The binder, a 90-residue minibinder, covers a patch of strands and neighbouring loops on an alpha-carbonic anhydrase domain-containing protein from Marchantiales. The strands present hydrophobic and aromatic side chains, while the loops add several polar and acidic ones. Every structure and binding outcome here is computed, not measured.

Target sequence: MSTCFGSGSQPKCPQGMQANMMSSHRFSAILWLSLVAISSTAVAHENILKTTVDPSNDAWDYSDGPNGPAHWGDLNPSWRTCNEGQNQSPINIDTSNLVYDEKLDAPATHEYVETPAYVLNNGHTAQVIWPAGWIYIDGKNYSMTGFQFHSPSEHTIDGTSYPLEMQIVHMTDEGDYAVVVILSSIQEMVNGWVAQFWDQIPSLSSIWQPVPVGNLSPDGFRVNFSKYYRYSGSLTSPDCQENVIWTVLSTVYEISPGQIEHLRSVFPDANNRPIQPLGDRKVSYPKASA

Starting binder sequence: MSKAARYLAFFILLLMPDEEAKKALEKVPEEAREEIKEMYEKAKENEDFDVDLSDYEDTPMGELLKRMQEVAKKQRKVFRKQKKRRKKRR

Predicted structure:
């Protein structure tokens, strides 16, 4: 099954602008001695370079086929960690085997602020670009860059999969990641906070085309940062980089059937990576909430 | 603000009309506001703006930043075309 978003029933941007300018460059008399040597190698290598340098690798997907999660590490040398990493995400969180860690903040120390945001389809999910604050973990300040969605959830709690996982992504200048997870179950009540931008999701049929949200406010973002599970893992998609700090909020929040249907109108197939082995890692929690 | 977050904020400003961008700049955290303002004002004057993305080569953040830069360039061309049309609205 050859499924990149640009080749299957779920179109993904193909190699959009591949028109590198082989342009009918005349090898002019000005430089024709050097130009012949340079042009011959440049022309021959230009096509090769275009086909061999595709760091986005639009081909990966979530299917059972050759571009799916079991094969991500084979698609690009930079993605070998997807197959070989020992500290991968997502995981099942077993609440009977948690480790108390008195050094964890309760609540997790963070600040989110109202700023303009854009929502886009990145070829794999809806992604909100929102550089709107920070989280502080283990002496480091991680700047928020935005958040994205997976349905069904990537993390599970005691084997339970949820209809929606929101991942708030933070990073440092050194390339270290910290991700906050919010899980949602289907309820009659609309999730009021995501309603600020959710109606834009059905219009995200074109990949990499940002749609304005306006000022996205953290007001009404009533998630409980005092109750969470903490572990060390990875990005859940290529390149599967490890040493990602995961903070999985333990409270489950609402999402309405209509809100899920809006997401499914653009992303009809599941976009969750299978559960990865925990191995020797521990999952920790902070002191009891006050 | 990390460098990636500063670049994202910068690209967001380029995606919006100049009057909205000026208001949005006031919401940028104070420690980064002057740097992002300088980047934005330079980009308004120079249609060929590229940030240095070499630290992010071959990473997921690098793909996001590269795509946002390309979209911002397309959007600035649209705004320039719209300004030209408005000059003729008499």
């Amino acid at each position: 099954m050859s499924t990149c978003f640009g080749s299957g029933s779920q179109p993904k941007c193909p190699q959009g602008m591949q028109a590198n300018m082989m342009s009918s460059h005349r090898f002019s008399a000005i430089l024709w001695l050097s130009l012949v040597a340079i042009s011959s190698t440049a022309v021959a290598h230009e096509n090769i370079l275009k086909t061999t340098v595709d760091p986005s690798n639009d081909a990966w997907d979530y299917s059972d086929g050759p571009n799916g999660p079991a094969h991500w590490g084979d698609l690009n040398p930079s993605w070998r960690t997807c197959n070989e990493g020992q500290n991968q995400s997502p995981i099942n969180i077993d609440t009977s085997n948690l480790v108390y860690d008195e050094k964890l903040d309760a609540p997790a120390t963070h600040e989110y602020v109202e700023t303009p945001a854009y929502v886009l389809n990145n070829g794999h999910t809806a992604q909100v670009i929102w550089p709107a604050g920070w989280i502080y973990i283990d002496g480091k300040n991680y700047s928020m860059t935005g958040f994205q969605f997976h349905s069904p959830s990537e993390h599970t709690i005691d084997g339970t999969s949820y209809p929606l996982e929101m991942q708030i992504v933070h990073m440092t200048d050194e390339g270290d990641y910290a991700v906050v997870v919010i899980l949602s179950s289907i309820q009659e009540m609309v999730n009021g906070w995501v309603a600020q931008f959710w109606d834009q999701i059905p219009s995200l049929s074109s990949i990499w085309q940002p749609v304005p949200v306006g000022n996205l406010s953290p007001d009404g973002f009533r998630v409980n940062f005092s109750k969470y599970y903490r572990y060390s893992g990875s990005l859940t998609s290529p390149d599967c980089q490890e040493n990602v700090i995961w903070t999985v909020l333990s409270t489950v929040y609402e999402i309405s059937p209509g809100q899920i249907e809006h997401l499914r109108s653009v992303f009809p197939d599941a976009n969750n990576r299978p559960i990865q082995p925990l191995g020797d890692r521990k999952v920790s929690y902070p002191k009891a909430s006050a | 603000m990390s460098k990636a977050a500063r670049y994202l904020a910068f690209f967001i400003l380029l995606l919006m009309p100049d009057e909205e961008a000026k208001k949005a700049l006031e919401k940028v955290p104070e420690e980064a506001r002057e740097e992002i303002k300088e980047m934005y004002e330079k980009a308004k004057e120079n249609e060929d703006f590229d940030v240095d993305l070499s630290d992010y080569e071959d990473t997921p953040m690098g793909e996001l930043l590269k795509r946002m830069q390309e979209v911002a360039k397309k959007q600035r061309k649209v705004f320039r075309k719209q300004k030209k049309r408005r000059k003729k609205r008499r």

Each mutant alters the binder and is compared with the best design so far, initially the starting sequence.

## Mutant 1

Problem: What does Met61→Trp/Arg67→Met, in helix 4, do?

Solution: It ranks far worse. Met61 originally rests on the target's Thr145 and Met171, and Arg67 on its Trp208, but the mutant cannot be placed reliably. Added bulk or lost charge could be responsible.

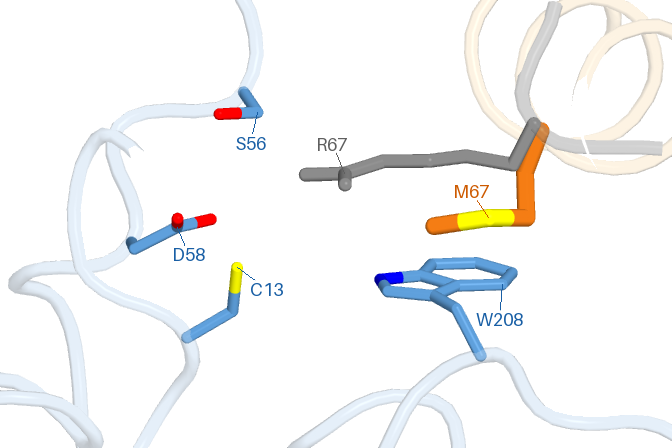
Arg67→Met, overlaid on the earlier pose near Asp58 and Trp208, with the old side chain gray, the new one orange and target residues blue. The close-ups each come from a single predicted structure, whose polar contacts are dashed; a bond that most other predictions lack is treated as absent in the text.

## Mutant 2

Problem: How does Leu64→Pro fare in helix 4?

Solution: It is predicted to impair binding severely. Leucine lies against the target's Ile129; with proline, no trustworthy complex emerges. Proline lacks a backbone NH and probably disrupts the helix.

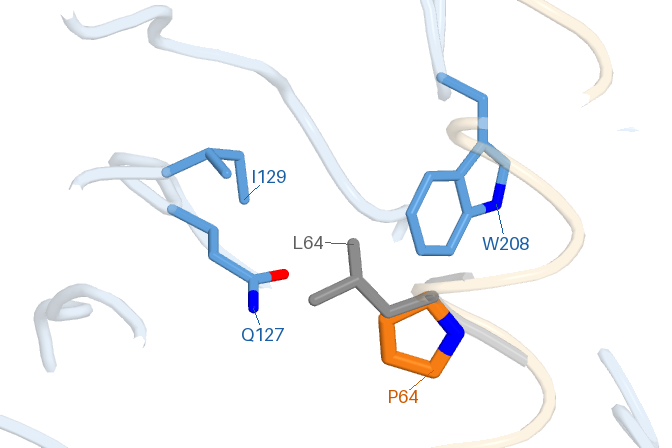
Leu64→Pro, overlaid on the earlier pose near the target's Gln127, Ile129 and Trp208.

## Mutant 3

Problem: What follows from Leu15→Ile in helix 1?

Solution: The ranking hardly moves. Both isomers touch the target's Tyr118 and Pro210, so either hydrophobic shape seems to fit.

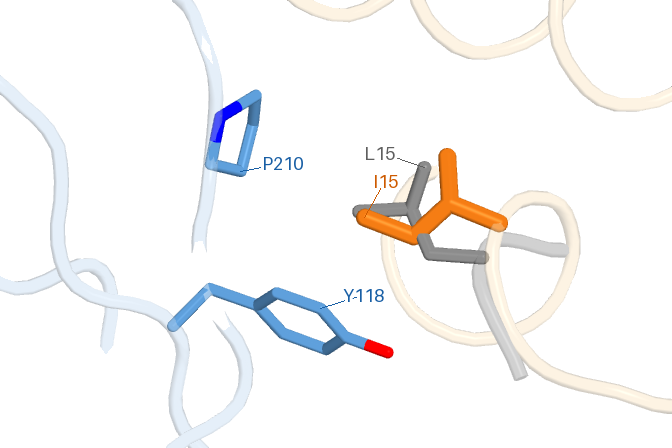
Leu15→Ile beside the target's Tyr118 and Pro210.

## Mutant 4

Problem: Does Val71→Ile, in helix 4, matter?

Solution: It ranks better and is carried forward. Both residues meet the target's Pro210, and binder Met68 loses touch with target Ile129. The contacts offer no clear explanation, though isoleucine's extra carbon may fill the space more snugly.

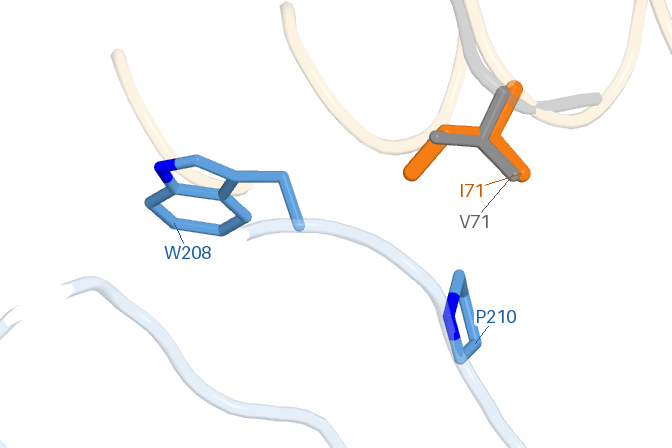
Val71→Ile beside the target's Trp208 and Pro210.

## Mutant 5

Problem: What is the effect of Ala5→Gly in helix 1?

Solution: Predicted binding suffers greatly. Alanine grazes the target's Pro131, Ser143 and Met144; glycine only brushes Pro131. The binder shifts, and its Ser2 leaves target Met171 and Thr172. Glycine's flexibility may loosen the start of the helix.

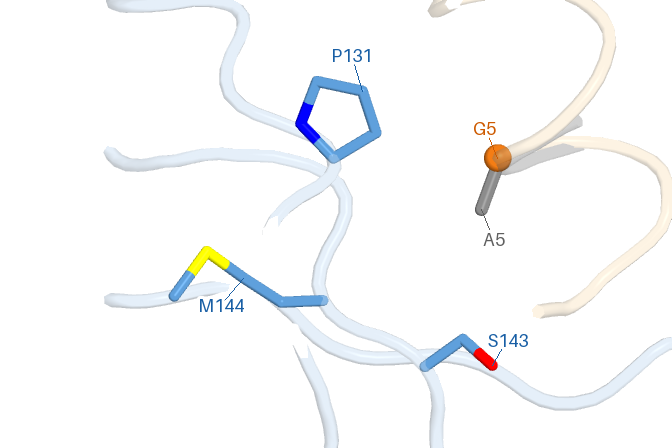
Ala5→Gly near the target's Pro131, Ser143 and Met144.

## Mutant 6

Problem: How does Leu15→Glu compare?

Solution: This mutant ranks much worse. Glutamate keeps the target's Tyr118 but loses Pro210, and the binder moves. A carboxylate probably suits this nonpolar spot poorly, since it is costly to shield from water.

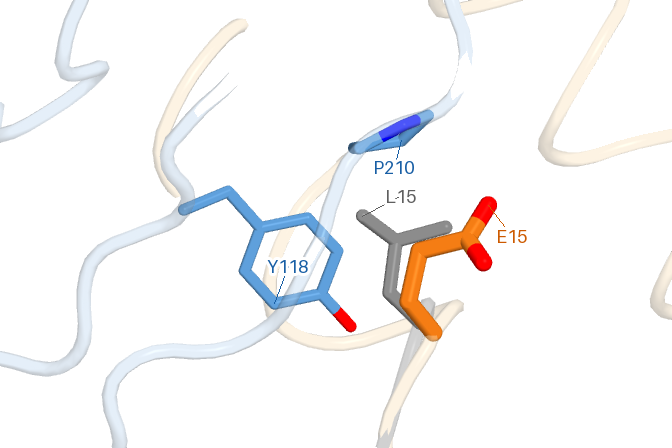
Leu15→Glu beside the target's Tyr118 and Pro210.

## Mutant 7

Problem: What happens with Leu8→Ile in helix 1?

Solution: The mutation is predicted to impair binding sharply. Leucine spans the target's Ile129, Pro131 and Thr145, whereas isoleucine misses Ile129. Binder Glu63 also leaves target Trp208. Size is unchanged, so shape may be the issue.

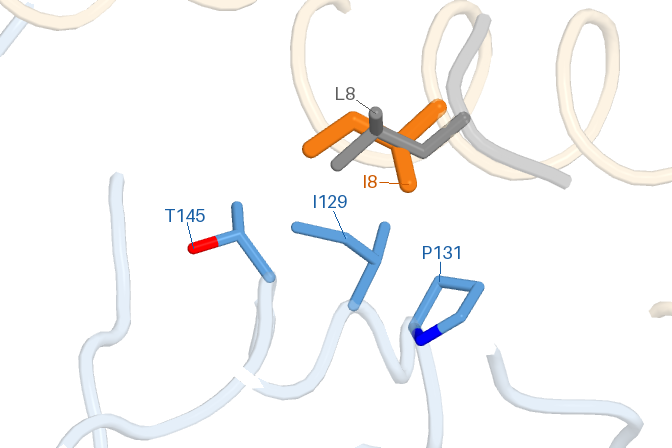
Leu8→Ile among the target's Ile129, Pro131 and Thr145.

## Mutant 8

Problem: Where does Ile12→Val/Ile71→Arg, in helices 1 and 4, rank?

Solution: It ranks far worse, and the pose changes. Position 12 keeps the target's Tyr118 but trades Ile129 and Pro131 for Pro116. Arg71 still meets target Pro210, bringing charge to a nonpolar contact. This mutant alone cannot separate the two effects.

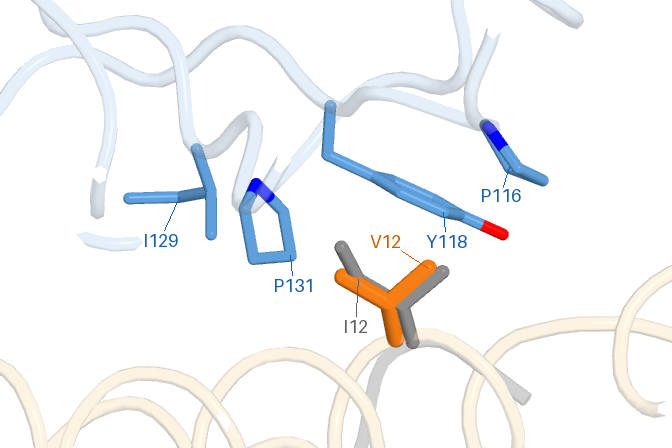
Ile12→Val near the target's Pro116, Tyr118, Ile129 and Pro131.

## Mutant 9

Problem: What does Leu8→Gly do?

Solution: Predicted binding is greatly impaired, and the binder finds no dependable position. Glycine has no side chain to cover the target's Ile129, Pro131 and Thr145, and may also weaken the helix.

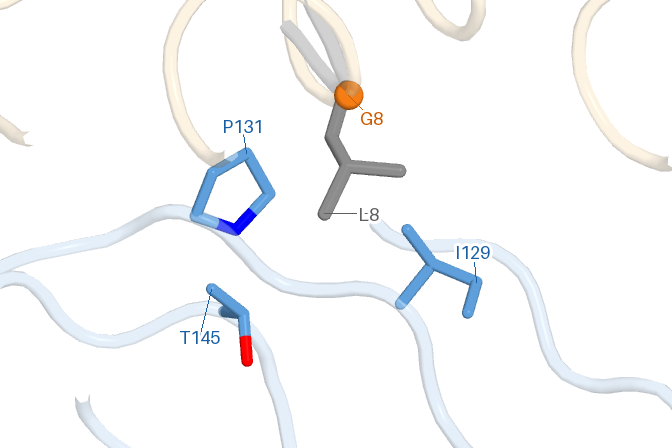
Leu8→Gly, overlaid on the earlier pose near the target's Ile129, Pro131 and Thr145.

## Mutant 10

Problem: How does Leu15→Met/Pro60→Glu, in helices 1 and 4, fare?

Solution: The pair ranks much worse. Met15 gains a backbone hydrogen bond to the target's Tyr118 but loses Pro210. Glu60 keeps proline's contact with target Leu235 and hydrogen-bonds to Ser237. Lost packing, or a new negative charge near target Asp239, might outweigh these bonds.

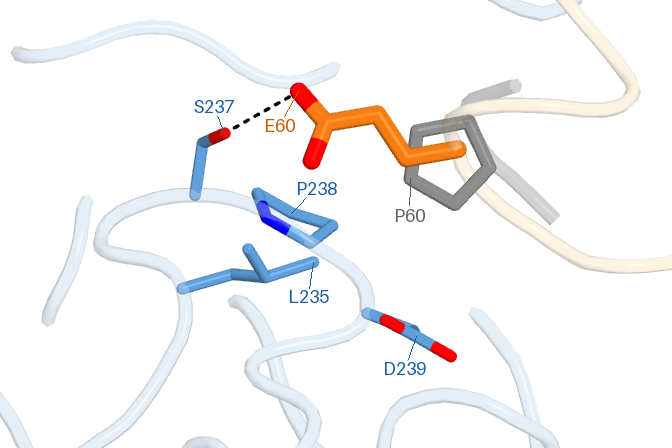
Pro60→Glu beside the target's Leu235, Ser237, Pro238 and Asp239.

## Mutant 11

Problem: What comes of Asp58→Gly/Pro60→Gln, in a loop and the adjoining helix 4?

Solution: The pair is predicted to improve binding and becomes the best design so far. The binder's Asp58 has no steady partner, while Gly58 grazes the target's Ser78 and Asp239. Gln60 retains target Leu235 and hydrogen-bonds to Ser237 and the backbone of Ser237 and Pro238. A neutral amide, able to donate and accept hydrogen bonds, plausibly suits this loop, but removing an acid near Asp239 could also help.

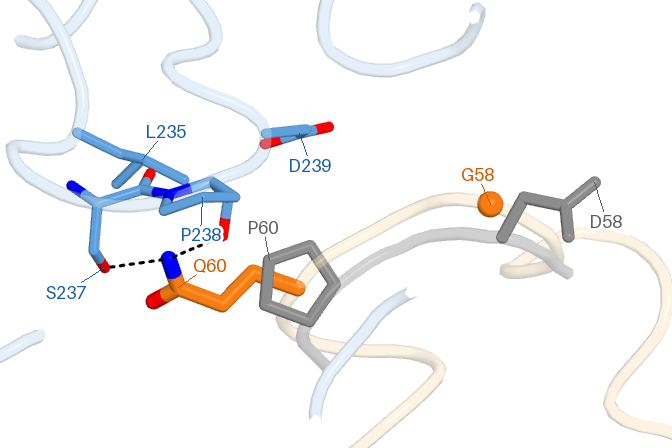
Asp58→Gly/Pro60→Gln near the target's Leu235, Ser237, Pro238 and Asp239.

## Mutant 12

Problem: What does Glu63→Lys do in helix 4?

Solution: It ranks about the same. Lysine still touches the target's Asn57 but lacks glutamate's hydrogen bond to it, and binder Arg67 loses its salt bridge to target Asp58. These polar links appear dispensable.

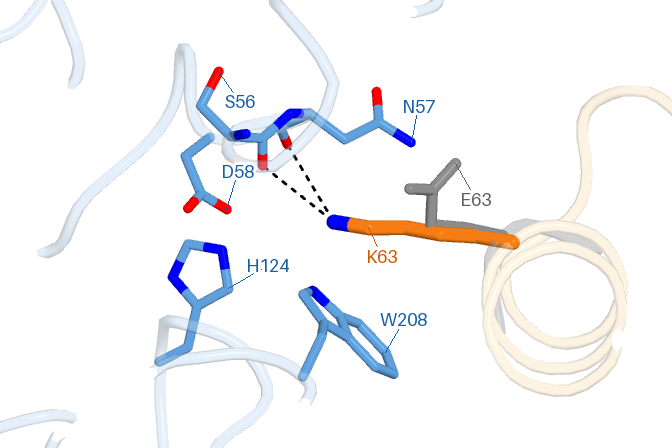
Glu63→Lys near the target's Asn57, Asp58 and Trp208.

## Mutant 13

Problem: How does Ile12→Val fare alone?

Solution: Predicted binding is essentially unchanged, although valine keeps only the target's Tyr118 and loses Ile129 and Pro131. This points to Ile71→Arg as the likelier problem in mutant 8, with the caveat that the parent design has since changed.

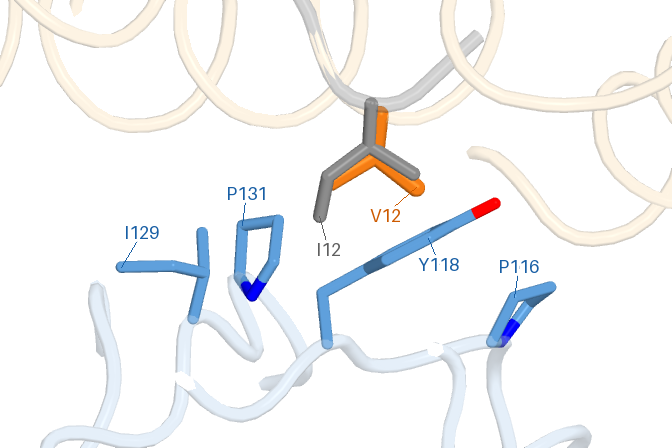
Ile12→Val near the target's Tyr118, Ile129 and Pro131.

## Mutant 14

Problem: Where does Leu8→Val rank?

Solution: It ranks roughly level. Valine preserves leucine's contacts with the target's Ile129, Pro131 and Thr145. Valine and isoleucine both branch next to the backbone, so branching alone cannot explain mutant 7. Reaching Ile129 may be what counts, though the parent designs differ.

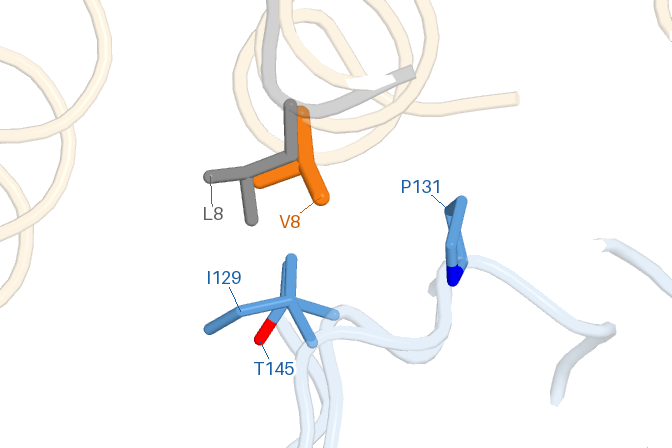
Leu8→Val among the target's Ile129, Pro131 and Thr145.

## Mutant 15

Problem: What follows from Leu15→Tyr/Leu64→Asp?

Solution: Together they are predicted to impair binding heavily, and the binder repositions. Tyr15 keeps the target's Tyr118 and Pro210, adding a hydrogen bond to the Pro210 backbone. Leu64 covers target Ile129 and Trp208, while Asp64 scarcely reaches Trp208. A short, charged residue on that hydrophobic patch is a plausible cause, but tyrosine's bulk may contribute.

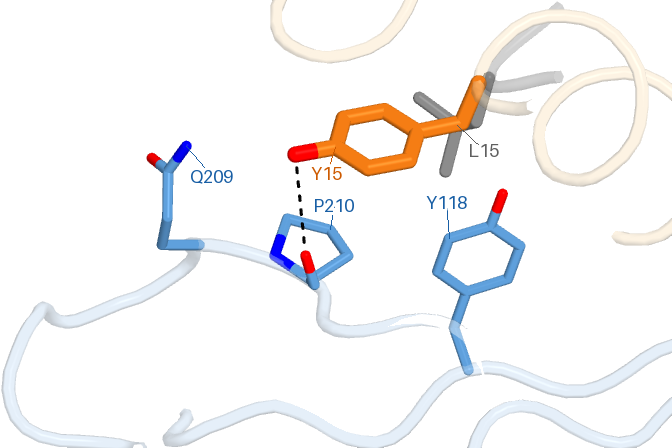
Leu15→Tyr beside the target's Tyr118, Gln209 and Pro210.

## Mutant 16

Problem: Does Arg67→Lys change anything?

Solution: The ranking holds steady. Lysine gives up the salt bridge to the target's Asp58 but still lies against Trp208, suggesting that a long side chain there serves without the ion pair.

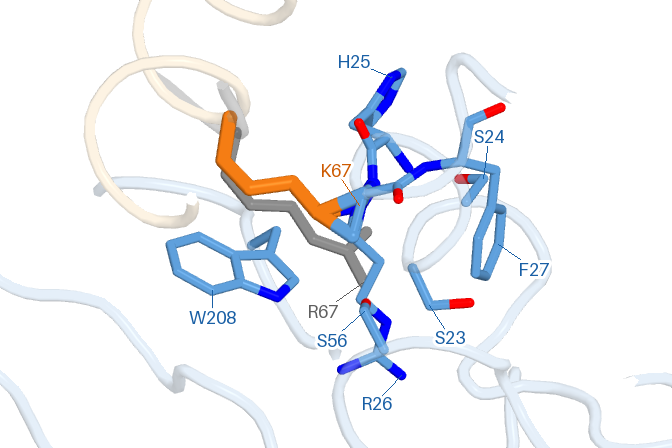
Arg67→Lys near the target's Ser56 and Trp208.

## Mutant 17

Problem: What is the effect of Ile12→Phe?

Solution: It ranks far worse. Phenylalanine keeps the target's Tyr118, Ile129 and Pro131 and adds Pro116 and Ala117. However, the pose shifts, pulling binder Met1 and Leu8 off target Pro131. The ring is probably too large for a site that accepts isoleucine or valine.

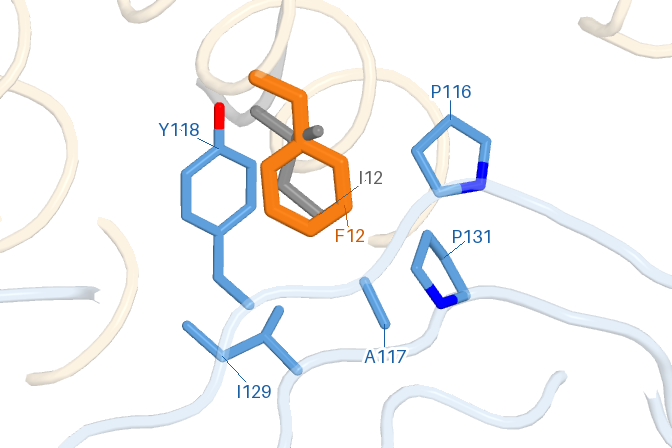
Ile12→Phe among the target's Pro116, Ala117, Tyr118, Ile129 and Pro131.

## What the target wants

The best design overall is mutant 11, carrying Asp58→Gly/Pro60→Gln/Val71→Ile. It ranks far better than the start, and its interface is predicted with confidence.

Final binder sequence: MSKAARYLAFFILLLMPDEEAKKALEKVPEEAREEIKEMYEKAKENEDFDVDLSDYEGTQMGELLKRMQEIAKKQRKVFRKQKKRRKKRR

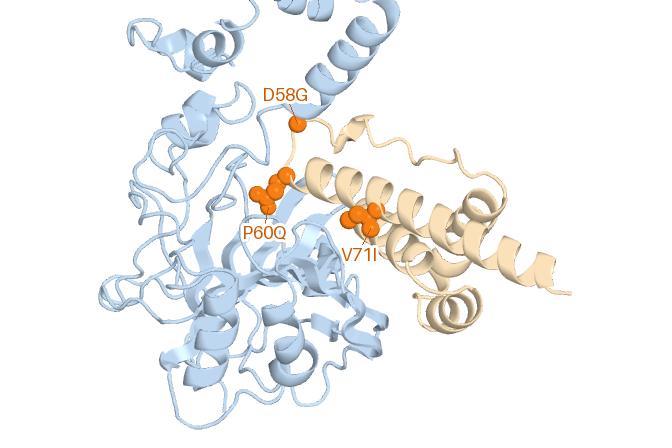
The final complex, with the target pale blue, the binder pale orange and side chains that differ from the start as orange spheres.

The predictions favor medium-sized aliphatic side chains over the target's Tyr118, Ile129, Pro131, Thr145 and Pro210. In binder helix 1, that means leucine or valine at 8, isoleucine or valine at 12, and leucine or isoleucine at 15, with alanine kept at 5. In helix 4, they favor isoleucine at 71 and retaining Met61 and Leu64, although Met61 is never changed alone.

At the polar edge, the favored combination is Gly58 with Gln60, whose amide engages the target's Ser237 and Pro238. Binder position 63 accepts glutamate or lysine, and 67 accepts arginine or lysine against target Trp208.

The predictions disfavor glycine at binder positions 5 and 8, isoleucine at 8, phenylalanine at 12, glutamate at 15 and proline at 64. Charge at 64 or 71 and glutamate at 60 are also suspect, on evidence from paired mutations only.